A surface crowded with aspartate and glutamate poses a particular chemical problem: a binder must compensate for the water it strips from the carboxylates while also fitting the nonpolar side chains that lie among them. The site studied here, on a bacterial cysteine-rich CPCC domain-containing protein, presented this mixture mainly on loops and short strands.

The target sequence was: MKYTCPCCGYKTLEEEPPGTFDICSICFWEDDNVQFDDPDYEGGANEESLRQYQKAFLMRHVNQKLPDNNERDPNWIPLFEK

The starting binder was an antibody Fv: VH: QVQLVQSGAEVKKPGSSVKVSCKASGGSILNKAVSWVRQAPGQGLEWMGGIIALKGRTNYAQKFQGRVTITADESTSTAYMELSSLRSEDTAVYYCARGPGKGGPGRALAVWGQGTMVTVSS VL: QSVLTQPPSVSGAPGQRVTISCTGGNSNDVRGYYVHWYQQLPGAAPKLLIYGNNQRASGVPDRFSGSQSGTSASLAITGLQADDEADYYCQSADSNYRYLFFGGGTQLTVL

Computed backbone of the complex, before any changes:
């Protein structure tokens, strides 16, 4: 069973987040529980915060085909702007 | 269950290089950090470096910077460690180890290979 | 290159309690100081015992426990048994989880 990546919403993680330190195979977010709990925290396992990383990932793929992965969690939504 | 199987023992001359392989079975090594740790006879554990293959990121202990190269091959689920300019002091057992599952801040080494003895002698 | 200090050896009689200290390391990040513990039996690869200061790895009996306070961590072994005789290592990482470092190791003797 795969679990939803907090950053991109695809079911890529081997264990249930947060705090697994699994690396998502699609967006490459490392599941650091401190950055999950505080989406604006920079300088953890990922240099960017969760909000920054997600925004950059989604913008980079706006004109590109996203991975053809039917395992995206239908209940996942991106972080909203603060 | 993930198992890490390393290549066999090697005998090397000073000045040469060694490349040790670490193959995962029963799972992947790509979604976790993989470390290389050595242990000289009668000595403690010494972290050499690690890789996050999916991110293309490597980090090396300062002591080995410039002599060690760590790589991974996704298609074979195999990590490699190459140490160059070998000296007799590099005689050690070399281990690969994979990062943790759930349980707090990462970098606990949950799965270890069996070790590869590298002997450097003239 | 060790930033973690362990006593070189400790000993105890069967049935007793021993502790192994691990002091130093980086405690400056907001998540605090996290320590993992490994047992290495003679001739074997290290085996994870305790992770995240105090969580037991799968199959590790509850007579093994870990604790942390400040820059000091401790592994406790109660009900000491002859086959607990091994080398024990603590290990941590820097605040960005890019560099790992081990303590110098502690040889446990069961008398």

Binder residues are labelled HC (heavy chain) or LC (light chain) and numbered sequentially along each chain; unlabelled residues belong to the target. In each round, substitutions chosen by a script were made in the template, the best design up to that point. All structures and changes in binding were computed, and none was measured.

In round 1, LC p.Tyr97Ala came out behind in the prediction. The tyrosine, in CDR-L3, had rested against Phe21 and Ala45, whereas alanine reached only Phe21. HC Arg107 gained contact with Phe21 and LC Arg98 paired with Glu47, but these additions apparently could not replace the broad surface of the aromatic ring. The starting design remained the template.

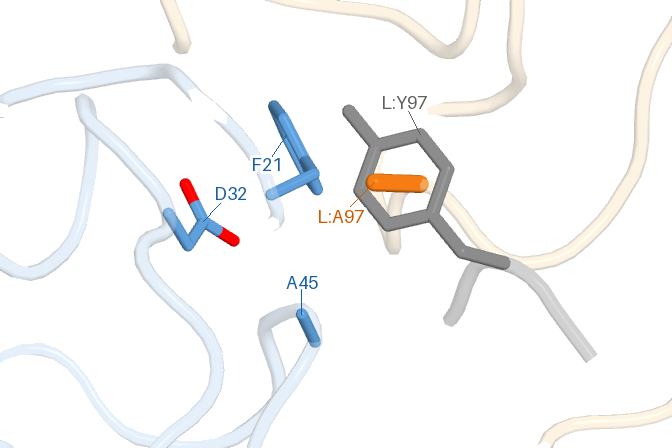
LC p.Tyr97Ala is shown with the old side chain in gray, the new one in orange, and target residues Phe21, Asp32 and Ala45 in blue. Throughout, dashed lines are the polar contacts of just the one model drawn; the description keeps to bonds found in a majority of the models.

Round 2 introduced HC p.Lys32Arg, which left predicted binding essentially unchanged. Arginine preserved the salt bridges from this CDR-H1 position to Glu15 and Asp22, along with the packing against Asp22, but lacked the lysine's hydrogen bond to the Thr20 backbone. The positive charge therefore seemed to matter more than the group carrying it. Lysine was kept.

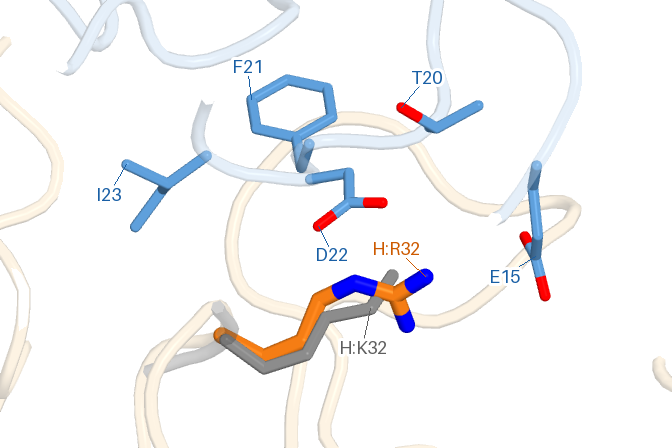
HC p.Lys32Arg is shown with Glu15, Thr20 and Asp22.

HC p.Leu54Met, in round 3, was predicted to be tolerated, without advantage. The CDR-H2 leucine had lain against Ile23 and Phe28, and methionine covered both while extending to Ser25. A flexible nonpolar chain appeared to suit this hydrophobic patch about as well as a branched one, and the template was unaltered.

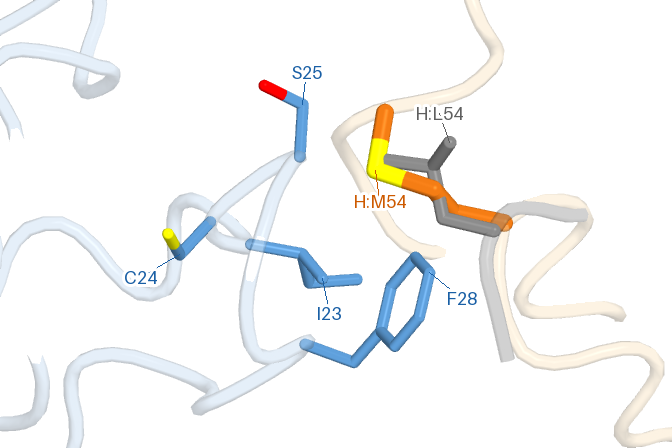
HC p.Leu54Met is drawn beside Ile23, Ser25 and Phe28.

In round 4, HC p.Gly101Asn + HC p.Lys102Val scored below the template and was discarded. In CDR-H3, the glycine had grazed Glu15 and Thr20, and asparagine grazed only Glu15. Valine kept the main-chain hydrogen bond to Glu15 but lost the lysine's bond to the Glu16 backbone. Removing a cation beside an acidic loop was a plausible cost, although the two substitutions were not separated.

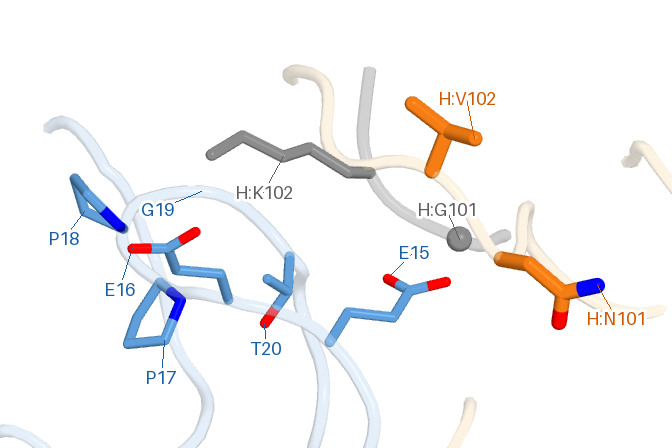
HC p.Gly101Asn + HC p.Lys102Val is shown against the target segment from Glu15 to Thr20.

Round 5 tested LC p.Ser95Thr, which ranked about level with the template. The serine, in CDR-L3, had made only marginal contact with Gly43, and threonine added an equally faint approach to Gly44. The extra methyl group probably found little to bury at this edge of the interface, and it was not retained.

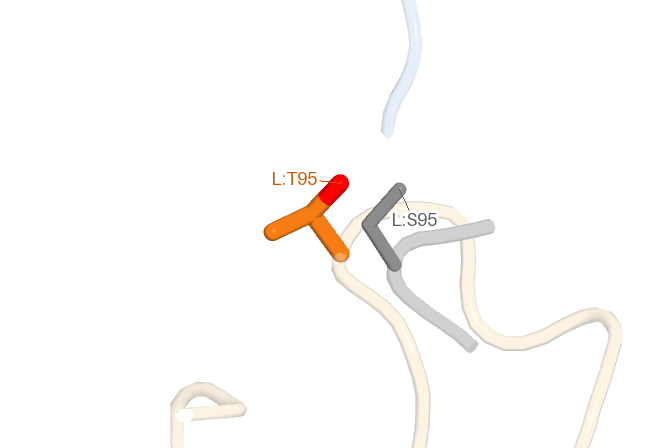
LC p.Ser95Thr appears alone, with no target residue near enough to be drawn.

With HC p.Arg107Glu + LC p.Arg31Leu, in round 6, predicted binding was greatly reduced. HC Arg107 in CDR-H3 had formed a salt bridge with Glu30, while LC Arg31 in CDR-L1 had paired with Asp32 and leaned on Val34. The variant could not be placed reliably on the target, so its contacts were unknown. Removing both cations while adding a carboxylate presumably spoiled the charge match, and the pair was rejected.

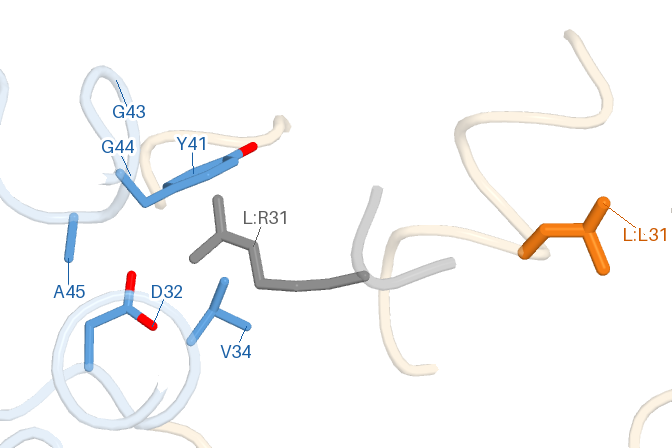
LC p.Arg31Leu is shown near Asp32, Val34 and Tyr41, with the variant superimposed on the template's pose.

Round 7 combined HC p.Gly101Leu + LC p.Val30Ile, and the prediction hardly moved. Leucine exchanged the glycine's glancing contacts with Glu15 and Thr20 for one with Gly19. Isoleucine, in CDR-L1, did not maintain the valine's packing against Tyr41, and the salt bridge from HC Arg57 to Glu30 also disappeared. The contacts did not explain why these losses cost so little. Neither substitution was carried forward.

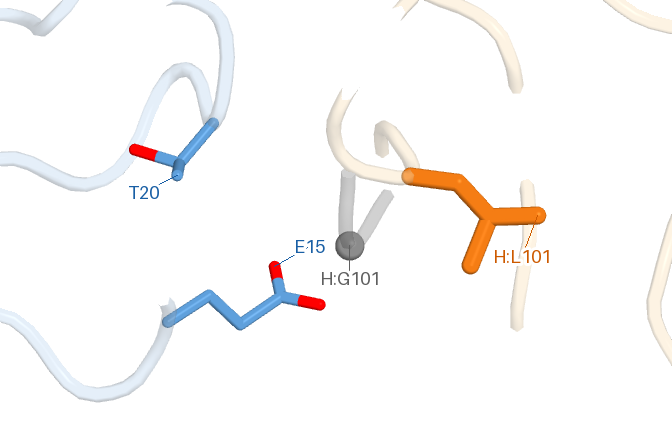
HC p.Gly101Leu is drawn with Glu15 and Thr20.

In round 8, HC p.Arg107Leu + LC p.Ser95Asn ranked worse and was set aside. Leucine gave up the arginine's salt bridge to Glu30 and found no lasting contact of its own, while asparagine merely brushed Gly44 as well as Gly43. The missing ion pair was the likelier cause, in keeping with round 6, but HC Arg107 was not changed alone in either round.

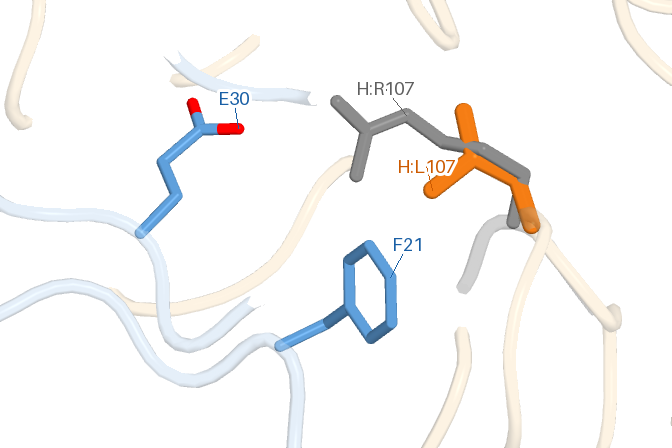
HC p.Arg107Leu is shown beside Phe21 and Glu30.

HC p.Leu54Lys, in round 9, was predicted to be damaging. Where leucine had covered Ile23 and Phe28, the lysine variant yielded no dependable model of the complex. Since methionine had been tolerated, the difficulty probably lay less in side-chain length than in bringing a charge onto a nonpolar patch, even on an acidic target. Leucine stayed.

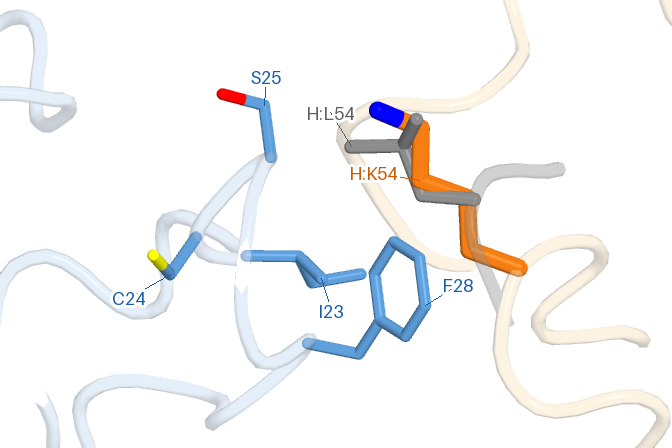
HC p.Leu54Lys is drawn with Ile23, Cys24, Ser25 and Phe28.

In round 10, HC p.Ile52Gln + HC p.Gly101Lys came out ahead in the prediction. Glutamine, in CDR-H2, preserved the isoleucine's packing against Ile23, and lysine settled against Glu15, which glycine had scarcely reached. Elsewhere, HC Lys55 gained a hydrogen bond to the Ala45 backbone and LC Arg31 a salt bridge to Asp38. An added cation near the acidic loop and a polar amide near Glu30 could each have helped. Both substitutions entered the template.

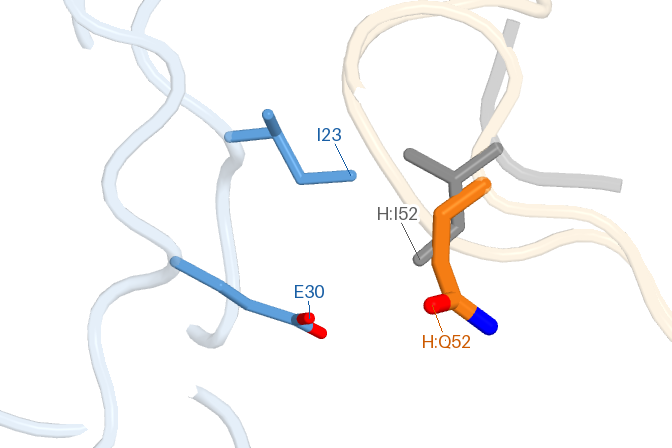
HC p.Ile52Gln is shown with Ile23 and Glu30.

Round 11 applied HC p.Lys102Tyr + LC p.Asn96Gly, which scored below this new template and was dropped. HC Lys102 by then only skimmed Glu15, and tyrosine made a main-chain hydrogen bond to it. Glycine, like the CDR-L3 asparagine, stayed loosely near Gly43, Gly44 and Ala45. The losses lay elsewhere: the links from HC Arg57 to the Ala45 backbone, LC Arg31 to Asp38 and LC Tyr34 to Asn33. This suggested an indirect effect on how the loops were seated.

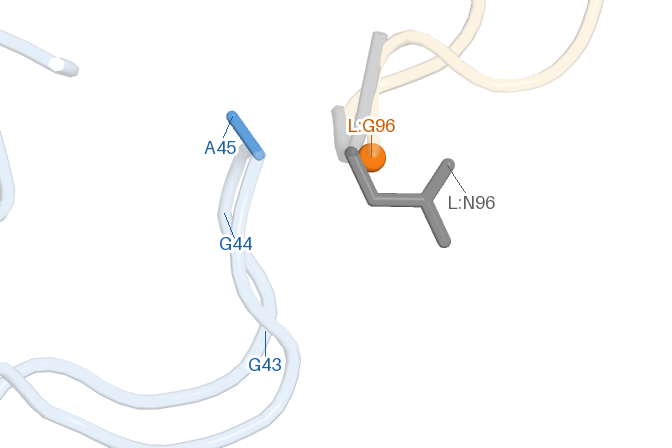
LC p.Asn96Gly is drawn next to Gly43, Gly44 and Ala45.

LC p.Arg98Tyr, in round 12, made no appreciable difference to predicted binding. The CDR-L3 arginine had been only just in reach of Glu47, to which tyrosine formed a hydrogen bond. LC Asn96 also bonded to the Gly44 backbone, but HC Arg57 lost its bond to Ala45 and LC Tyr34 its bond to Asn33. Gains and losses seemingly cancelled, and the template stood.

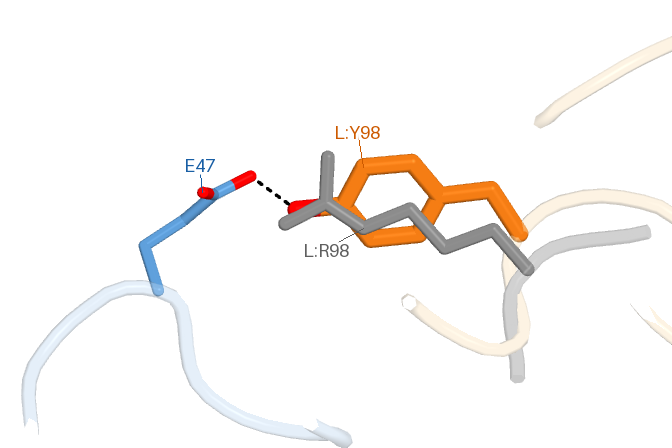
LC p.Arg98Tyr is shown with Glu47.

In round 13, HC p.Asn31Asp fell far behind in the prediction and was rejected. The CDR-H1 asparagine had packed against Glu14 and hydrogen-bonded to Asp22; aspartate retained only the main-chain bond to Ile23. HC Lys101 also lost its packing against Glu15, and new bonds from HC Gln52 to Glu30 and the HC Gly103 backbone to Glu15 did not compensate. Because the two side chains are almost identical in shape, the penalty most likely came from replacing a hydrogen-bond donor with a negative charge among carboxylates.

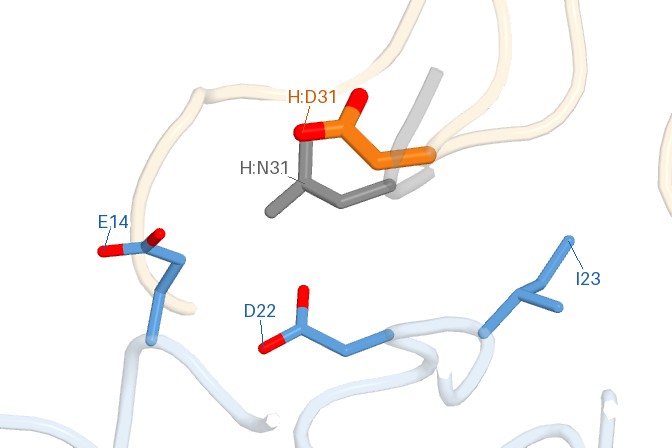
HC p.Asn31Asp is drawn with Glu14, Asp22 and Ile23.

Round 14 examined HC p.Lys32Glu, which was predicted to be severely damaging. In the template, the lysine lay against Asp22, formed a salt bridge with it and bonded to the Thr20 backbone. No trustworthy arrangement emerged for the glutamate variant, which was discarded. Taken with the tolerance of arginine, the result implied a need for positive charge opposite Asp22.

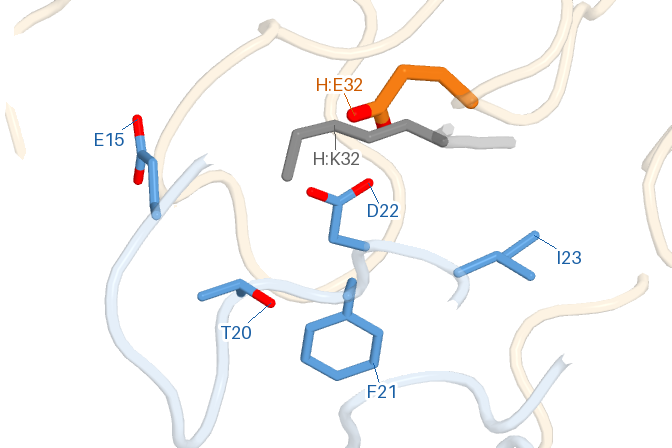
HC p.Lys32Glu is shown near Glu15, Thr20 and Asp22.

With HC p.Pro100Asp, in round 15, predicted binding was improved. The CDR-H3 proline had made no persistent contact, and aspartate sat close to Glu15, a meeting of like charges that could not itself explain the gain. However, neighbouring HC Lys101 acquired hydrogen bonds from its main chain to Glu15 and to the backbone of Glu16, and HC Gln52 bonded to Glu30, although HC Arg57 lost its bond to Ala45. Removing the proline ring may have freed the loop to fit better. The substitution joined the template.

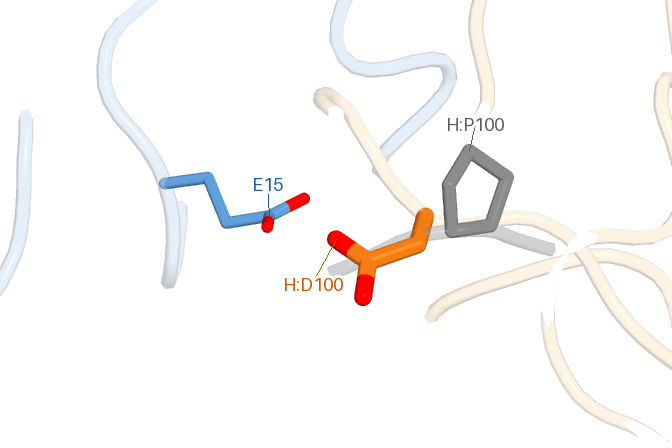
HC p.Pro100Asp is drawn beside Glu15.

In round 16, HC p.Leu54Tyr + LC p.Arg31Met ranked worse and was not adopted. Tyrosine covered Ile23, Ser25 and Phe28 as leucine had, but methionine lost the arginine's salt bridge to Asp38 and its packing against Tyr41. HC Lys55 traded its links to Glu30 and Ala45 for a bond to the Phe28 backbone, HC Lys101 released Glu16, and LC Arg98 bonded to the Ala45 backbone. Either the missing cation or the bulkier ring could have been responsible.

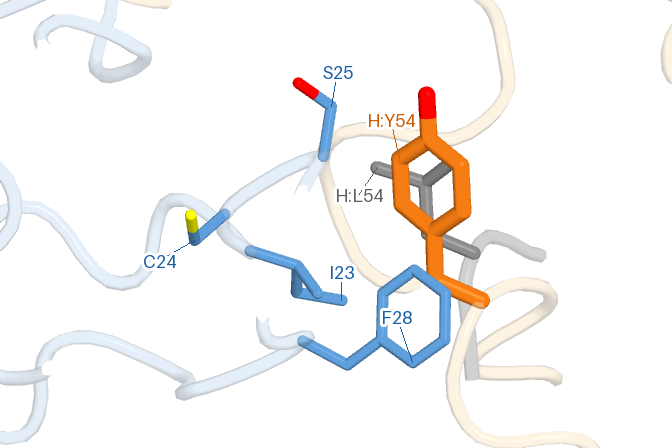
HC p.Leu54Tyr is shown with Ile23, Ser25 and Phe28.

The best design overall carried HC p.Ile52Gln + HC p.Pro100Asp + HC p.Gly101Lys. It ranked far better than the starting Fv in the prediction, and its interface was modelled with confidence.

Its sequence was: VH: QVQLVQSGAEVKKPGSSVKVSCKASGGSILNKAVSWVRQAPGQGLEWMGGIQALKGRTNYAQKFQGRVTITADESTSTAYMELSSLRSEDTAVYYCARGDKKGGPGRALAVWGQGTMVTVSS VL: QSVLTQPPSVSGAPGQRVTISCTGGNSNDVRGYYVHWYQQLPGAAPKLLIYGNNQRASGVPDRFSGSQSGTSASLAITGLQADDEADYYCQSADSNYRYLFFGGGTQLTVL

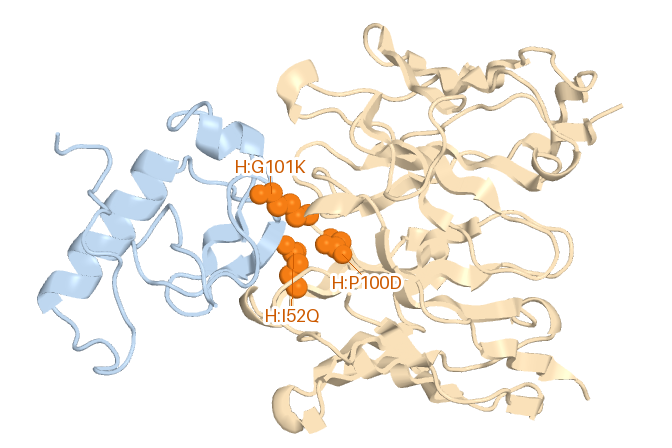
The whole final complex is shown with the target in pale blue, the binder in pale orange, and the side chains that differ from the start as orange spheres.

Taken together, the predictions favored a binder that met the target's carboxylates with cations and hydrogen-bond donors. The clearest preferences were for a neutral amide at HC 31, facing Glu14 and Asp22, and for lysine or arginine at HC 32, facing Glu15 and Asp22. Paired substitutions gave less direct support to HC Lys101 at Glu15 and Glu16, HC Gln52 and HC Arg107 at Glu30, and LC Arg31 at Asp38. HC Lys55 also engaged Glu30 but was never varied. The nonpolar patches were best served by leucine or methionine at HC 54, over Ile23 and Phe28, and by the ring of LC Tyr97 over Phe21 and Ala45.

The changes to avoid, according to the predictions, were an acid at HC 31 or HC 32, lysine at HC 54, truncation of LC Tyr97 and, probably, removal of HC Arg107 or LC Arg31. Charge alone was an incomplete guide, however: at HC 100, aspartate was favored over proline despite the nearby Glu15, perhaps because it let the adjacent lysine engage the target more fully.